An aspartate on a strand of the target, a DUF1883 domain-containing protein from Propionispira, places a negative charge near a pair of loop glycines and several aromatic side chains. The binder facing this site is a nanobody. All complexes here are computer models, so every statement about binding is a prediction rather than a measurement.

Target sequence: MNFIKYDLGPVAGGNKVRVTLDIQANVMLMDRMNFSLYNDSLAFKYFGGYYKNSPVTIDVPDTDHWYVIIDLGGAAGPVKTTCSVIS

Starting nanobody: QVQLQESGGGLVQAGGSLRLTCALSERLDDDYSLGWFRQPPGKEREFVASLNWGLGRTHYTDSVKGRFTISRDNAENTLYLQMNSLKTEDTAVYYCAATKNQYGFSEGEYDYWGQGTQVTVSS

Computed backbone of the complex, before any changes:
Amino acid sequence: MNFIKYDLGPVAGGNKVRVTLDIQANVMLMDRMNFSLYNDSLAFKYFGGYYKNSPVTIDVPDTDHWYVIIDLGGAAGPVKTTCSVIS
Amino acid sequence: QVQLQESGGGLVQAGGSLRLTCALSERLDDDYSLGWFRQPPGKEREFVASLNWGLGRTHYTDSVKGRFTISRDNAENTLYLQMNSLKTEDTAVYYCAATKNQYGFSEGEYDYWGQGTQVTVSS
């Protein structure tokens, strides 16, 4: 439903993704196929979870095209986020 | 220690409808996911649907999307599965389950389980 997407493009396995946010949210790392499943309300695979504190770091498990999804649920209002790949 | 109890199973003809109910023994925090799983005869228990309370999102296995609807009644502390356009392959024991994860789609991700209710769809 409502989410923020960061298209990271190709990211080598062993790198990390660092996300900052000013609210509590789901932060999920997923490949292209699983983003399509998520967006279609089907079962999907992801890495990450629900985070109450920032920054969030998620290990990139494999070399692939990765997305970071910040799932806002029903919450409304301004959200400040950043997302970067770090090694 | 939350307890889950399913009810509403039974025998129904293909094309028919049935609503399953899962009673929760206590209120759960908003960061829980609630789900339905099913175990067809001779098969492993498989994911059917989930409801993420804090995010308001629902997710389904492909074979039931468009036919089944998961929902919750906060006042009744109850989870529902509305099953429409039932097919013989929907025959299974249905379980409700809960986990303190925002998204879970495998039985290993769920911590709390009901005892199951039988749904039989006849041709």

Numbering runs sequentially along each chain, not by an antibody scheme. Initially, the nanobody's CDR2 and CDR3 both reach that aspartate, Asp71, while its framework lies along target residues Asp40 to Ala43.

## Design 1: L55F + F105L

The binder's Leu55, in CDR2, rests against target Asp71 and Gly73, and its Phe105, in CDR3, against Ala43 and Phe44. Changing both is predicted to impair binding, so the starting design stays. No reliable pose emerges, and the effects of the two changes cannot be separated.

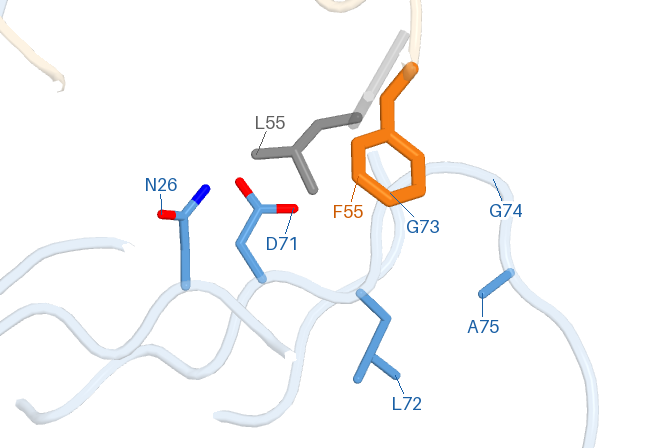
L55F laid onto the earlier pose near target Asp71 and Gly73, with the old side chain gray, the new one orange and target residues blue. In every panel, a dashed line is a polar contact in that particular model; the description keeps to bonds found in a majority of the models.

## Design 2: Q102W

Gln102 in CDR3 touches target Asn26 and Tyr50. With tryptophan there, the modelled interface is about as good as before, and the change is dropped. The indole keeps both contacts and also reaches Asp71, Leu72 and Gly73, so wider coverage alone seems insufficient.

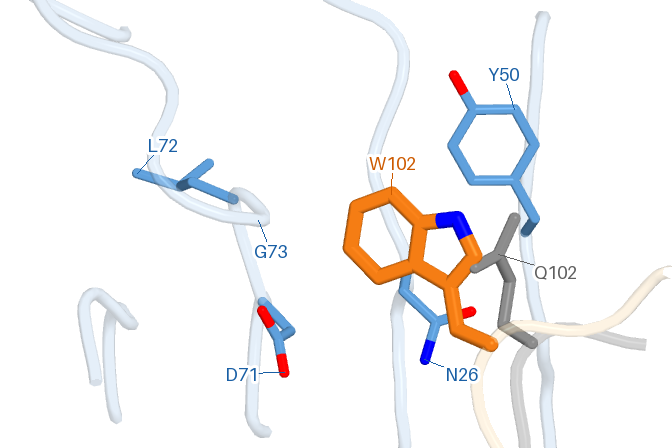
Q102W with target Asn26, Tyr50, Asp71, Leu72 and Gly73.

## Design 3: R57M

Arg57 in CDR2 forms a salt bridge with target Asp71, hydrogen-bonds to the Asn2 backbone and touches Met1. The methionine variant is expected to be a much weaker binder and is discarded. Its pose is uncertain; the flexible, neutral chain may offer nothing in exchange for the lost polar bonds.

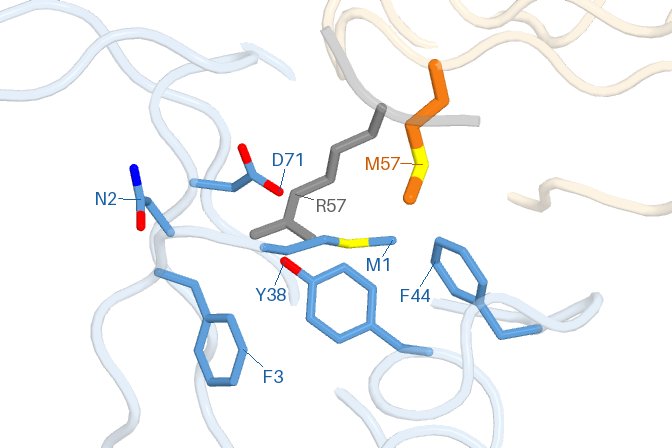
R57M with target Met1, Asn2 and Asp71.

## Design 4: Y103N

Tyr103 in CDR3 lies against target Met28, Phe44 and Tyr46, hydrogen-bonding to Asp71 and, through its backbone, to Tyr46. With asparagine, the modelled interface deteriorates sharply, and tyrosine stays. No dependable pose remains, probably because a short amide cannot both cover this hydrophobic patch and reach the aspartate.

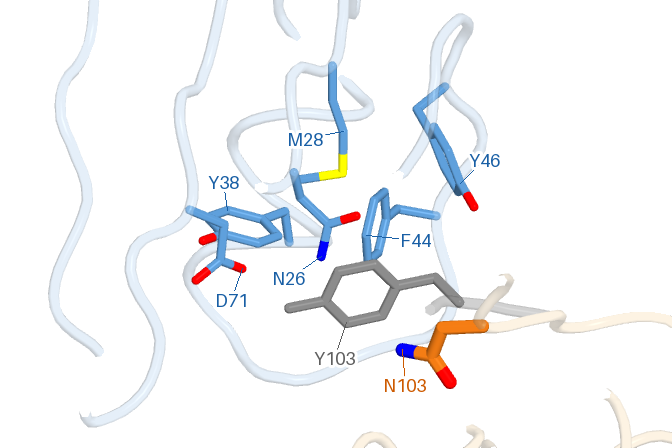
Y103N laid onto the earlier pose near target Met28, Phe44, Tyr46 and Asp71.

## Design 5: G54M + F105Y

Gly54 in CDR2 has no steady target contact, while Phe105 covers target Ala43 and Phe44. Together, the changes are predicted to impair binding severely, and neither is kept. The model cannot place the binder securely; lost glycine flexibility or the added hydroxyl could be responsible.

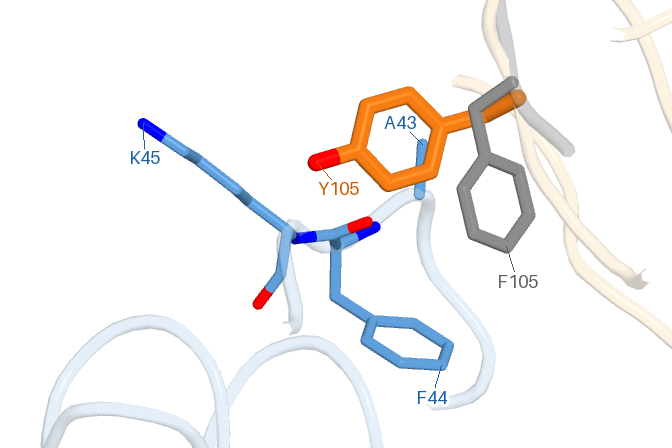
F105Y laid onto the earlier pose near target Ala43, Phe44 and Lys45.

## Design 6: N101L

Asn101 in CDR3 makes no lasting contact with the target. Leucine here is predicted to improve binding, making this the best design so far. It makes no steady contact either, so contacts do not explain the gain; an effect on loop shape is possible.

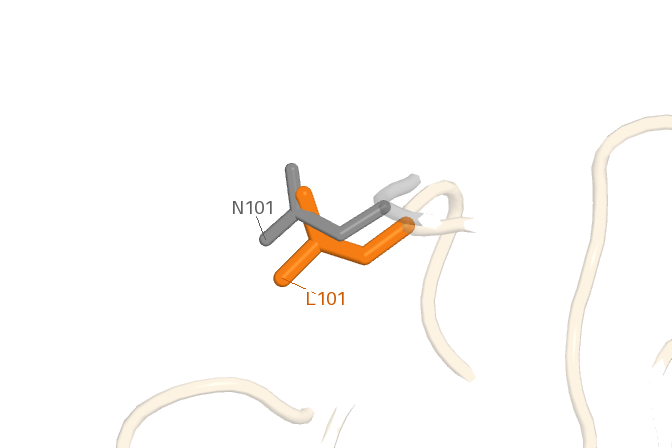
N101L, with no target residue close enough to draw.

## Design 7: F105Y

This change adds only a hydroxyl to the binder ring lying on target Ala43 and Phe44. The modelled interface deteriorates greatly, so phenylalanine remains. No trustworthy pose is found, perhaps because the hydroxyl lacks room or a polar partner. This change could alone account for design 5.

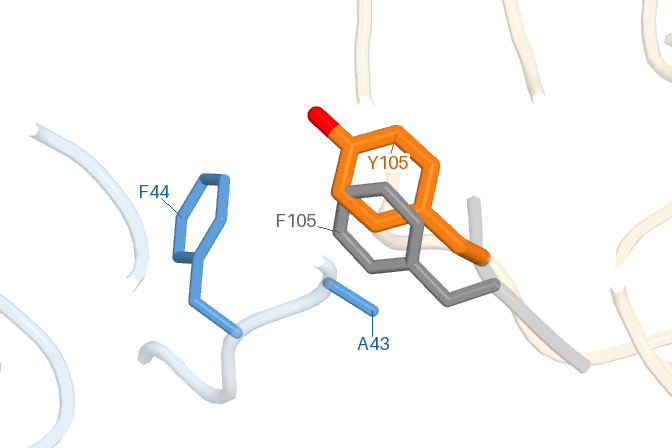
F105Y laid onto the earlier pose near target Ala43 and Phe44.

## Design 8: D31G

Asp31 in CDR1 has no consistent contact with the target. Glycine leaves predicted binding essentially unchanged and is not adopted. It too stays clear of the target, suggesting that this side chain contributes little.

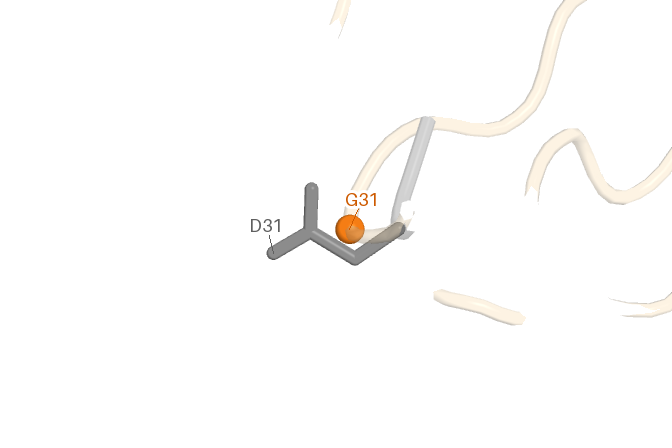
D31G, with no target residue near enough to show.

## Design 9: F105L

The binder's Phe105, against target Ala43 and Phe44, becomes leucine, this time alone. The variant is expected to be a far weaker binder and is set aside. Its placement is unresolved. Hydrophobicity is apparently not enough, and a flat ring may be needed.

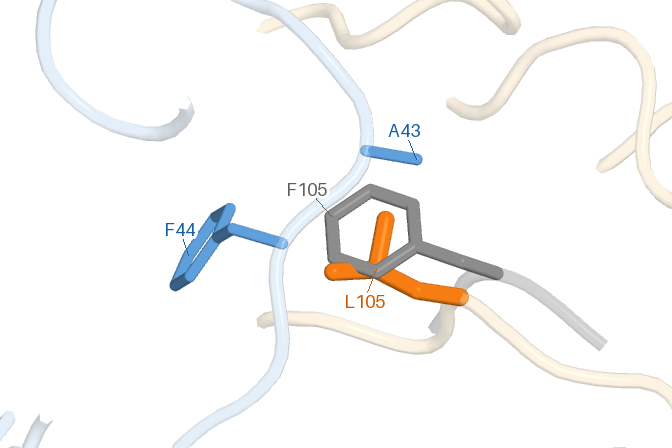
F105L with target Ala43 and Phe44.

## Design 10: R57S

The binder's Arg57 now touches target Met1, Asp71 and Gly73, retaining its salt bridge and its bond to Asn2. Serine is predicted to impair binding heavily and is rejected. The complex has no settled pose, plausibly because serine supplies neither polar reach nor nonpolar bulk.

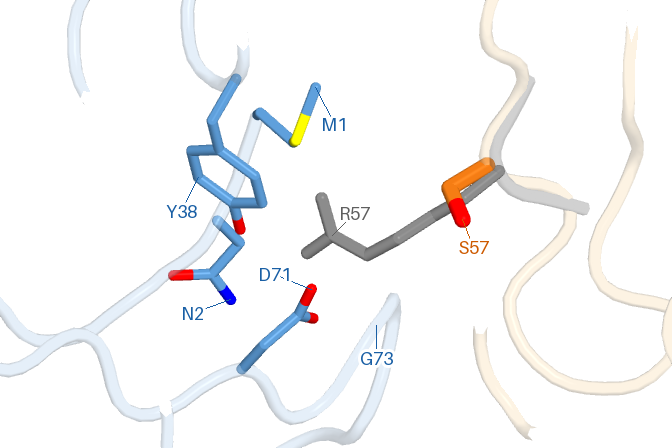
R57S laid onto the earlier pose near target Met1, Asn2, Asp71 and Gly73.

## Design 11: F105V

Valine replaces the binder's phenyl ring on target Ala43 and Phe44. The modelled interface deteriorates markedly, and Phe105 is retained. With no convincing pose for valine, leucine or tyrosine, this spot seems to require an unsubstituted aromatic ring.

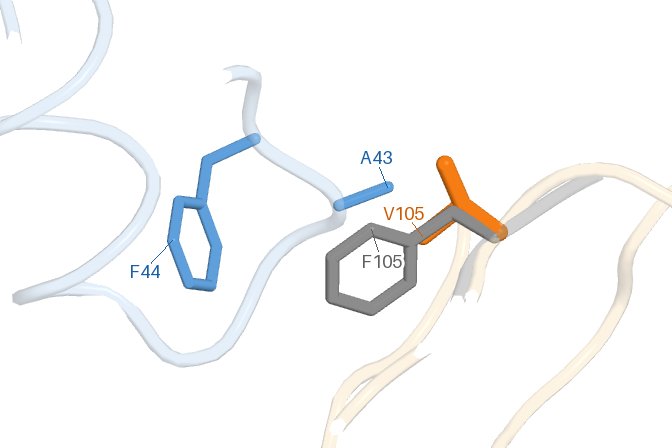
F105V laid onto the earlier pose near target Ala43 and Phe44.

## Design 12: Y103G

Glycine removes the binder side chain that contacts target Met28, Phe44, Tyr46 and Asp71. A much weaker binder is expected, so the change is abandoned. No firm pose results. Glycine could still make the backbone bond to Tyr46, which suggests that the tyrosine side chain itself matters.

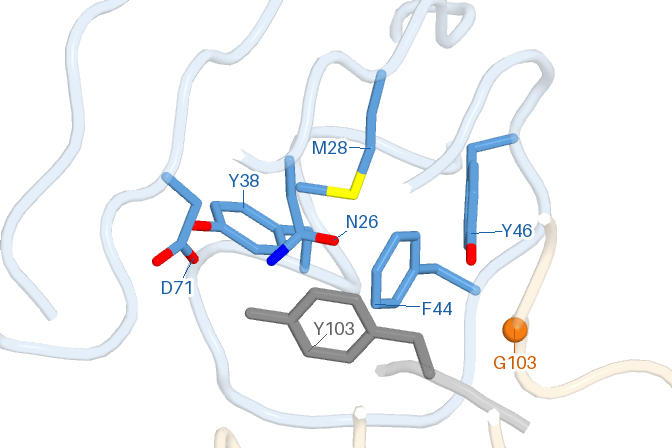
Y103G with target Met28, Phe44, Tyr46 and Asp71.

## Design 13: Q102F

The binder's Gln102, still against target Asn26 and Tyr50, becomes phenylalanine. The modelled interface improves, and Q102F joins N101L in the best design so far. The ring touches the same two residues. It may fit them more snugly than flexible glutamine or bulkier tryptophan, though the contacts do not establish this.

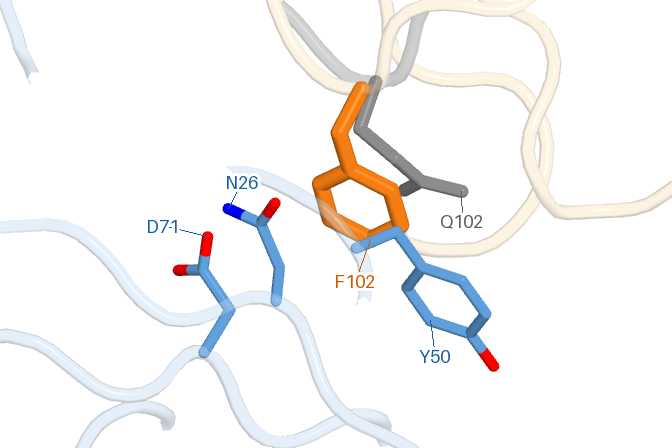
Q102F with target Asn26, Tyr50 and Asp71.

## Design 14: R57I

The binder's Arg57 now hydrogen-bonds to target Tyr38 and the backbones of Asn2 and Leu72, besides pairing with Asp71. Isoleucine leaves the modelled interface about level and is not carried forward.

Ile57 lies against target Met1 and Gly73. Elsewhere, the binder's Phe102 trades Tyr50 for Gly73 and Tyr103 gains Asn26, while Leu55 loses Asp71 and His59 loses Tyr38. The salt bridge thus appears replaceable. Isoleucine's branched shape may compensate where methionine and serine do not, although those were tried before Q102F.

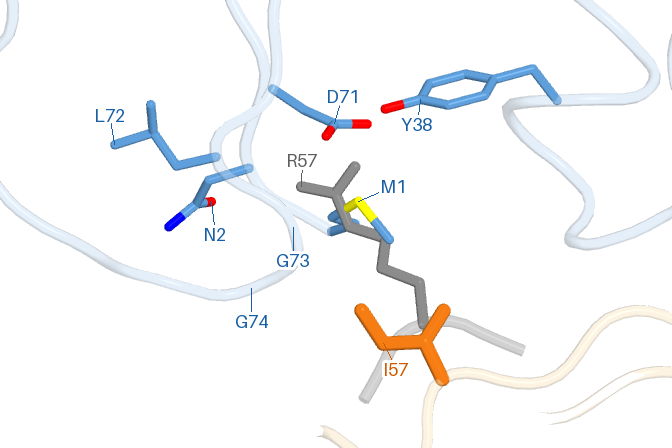
R57I with target Met1, Tyr38, Asp71 and Gly73.

## Design 15: L55F + R57I

In CDR2, Leu55 touches target Asp71 and Gly73, and Arg57 holds its salt bridge and hydrogen bonds. The double variant is expected to be a stronger binder and becomes the best design so far.

Phe55 spreads over target Gly73, Gly74 and Ala75, and Ile57 meets Met1 and Gly73. Again, the binder's Phe102 gains Gly73, Tyr103 gains Asn26 and His59 loses Tyr38. Since R57I alone is neutral, replacing Leu55 probably supplies the gain in this context, through either the new ring or the removal of leucine.

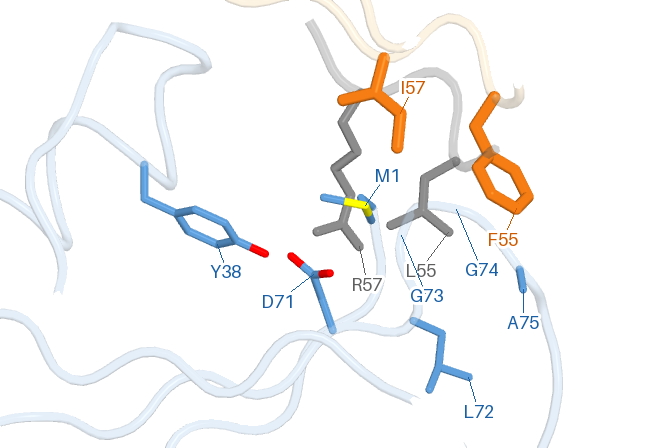
L55F + R57I with target Met1, Asp71, Gly73, Gly74 and Ala75.

## Design 16: F55S

The binder's new Phe55, lying across target Gly73, Gly74 and Ala75, becomes serine. This is predicted to improve binding further, and serine is carried forward. Ser55 only grazes Gly73, so contacts do not explain the gain. The ring is apparently dispensable, and a small polar residue may sit more easily at this edge.

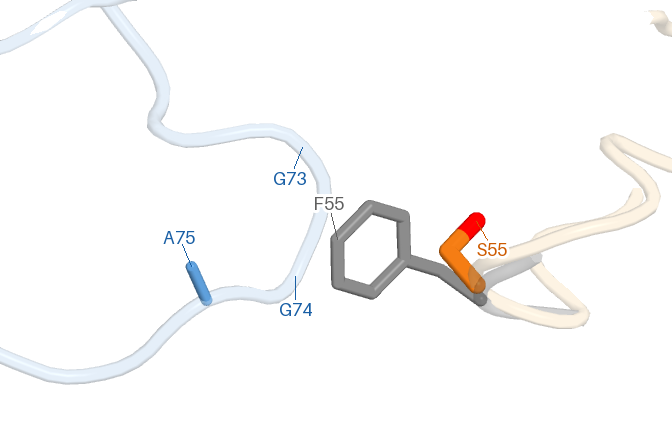
F55S with target Gly73, Gly74 and Ala75.

## Design 17: F102Y

The binder's Phe102 now rests on target Asn26 and Gly73. Adding a hydroxyl is predicted to impair binding drastically, so phenylalanine stays. No credible pose remains. Since glutamine and tryptophan were tolerated earlier, the likely problem is the hydroxyl's particular position rather than polarity or size in general.

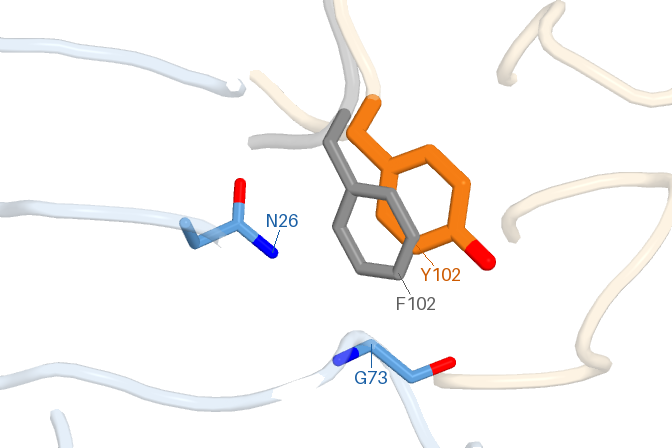
F102Y laid onto the earlier pose near target Asn26 and Gly73.

## Design 18: T58F

Thr58 in CDR2 just brushes target Ser41. The phenylalanine variant is expected to be a far weaker binder and is not kept. Its pose is indeterminate. So faint a contact hardly explains the loss, but the ring might disturb the binder's neighbouring His59 and Tyr60, which hold target Ser41 to Phe44.

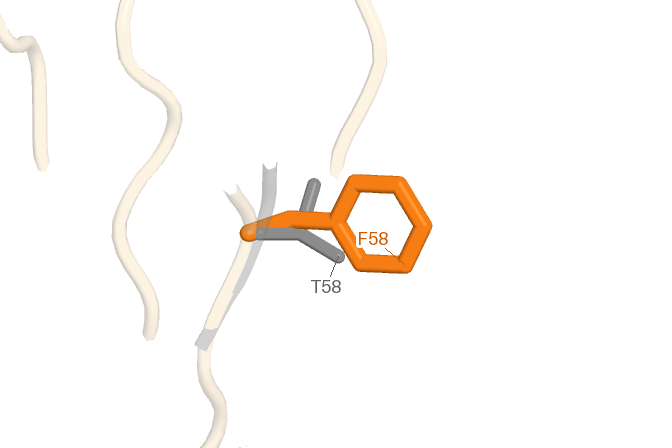
T58F laid onto the earlier pose, with no target residue close enough to draw.

## Design 19: I57H

The binder's Ile57 sits against target Met1 and Gly73. With histidine, the modelled interface deteriorates, and isoleucine is retained. His57 loses Met1 and only skims Gly73 and Gly74, while the binder's Asp62 loses target Leu42. The imidazole seems to reproduce neither isoleucine's packing nor arginine's salt bridge.

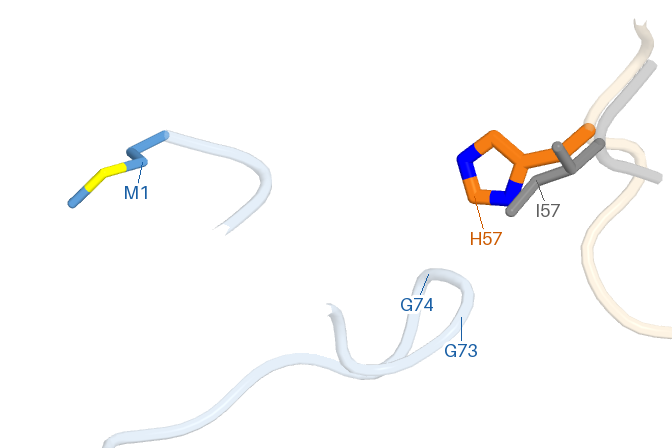
I57H with target Met1, Gly73 and Gly74.

## The resulting nanobody

Design 16 is the best overall, carrying L55S + R57I + N101L + Q102F. It is expected to be a far stronger binder than the starting nanobody, and its interface is modelled with confidence.

Final sequence: QVQLQESGGGLVQAGGSLRLTCALSERLDDDYSLGWFRQPPGKEREFVASLNWGSGITHYTDSVKGRFTISRDNAENTLYLQMNSLKTEDTAVYYCAATKLFYGFSEGEYDYWGQGTQVTVSS

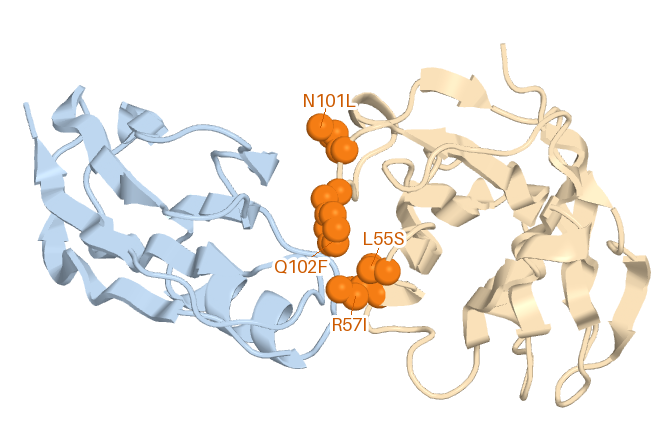
The final complex, with the target pale blue, the binder pale orange and the side chains that differ from the start as orange spheres.

## What the target asks of a binder

The predictions favor three aromatic residues in CDR3. Tyr103 covers target Asn26, Met28, Phe44 and Tyr46 and hydrogen-bonds to Asp71 and Tyr46. Phe105 lies on Ala43 and Phe44, and Phe102 on Asn26 and Gly73. The models disfavor shrinking position 103 or 105, or adding a hydroxyl at 102 or 105.

In CDR2, they favor isoleucine at 57 against target Met1 and Gly73, with arginine comparable when paired with Asp71; methionine, serine and histidine fare worse. Serine at 55 and leucine at 101 are preferred despite little or no contact, and phenylalanine at 58 is best avoided.

The remaining contacts come from binder residues that were never varied. Tyr60 makes backbone hydrogen bonds with target Ser41 and Ala43, His59 touches Ser41, Leu42 and Phe44, and Phe47 meets Ala43. Asp62 and Lys65 contact Leu42, with Lys65 also bonding to the Asp40 backbone. Overall, the predictions favor keeping this arrangement and matching side-chain shape closely, rather than simply adding bulk.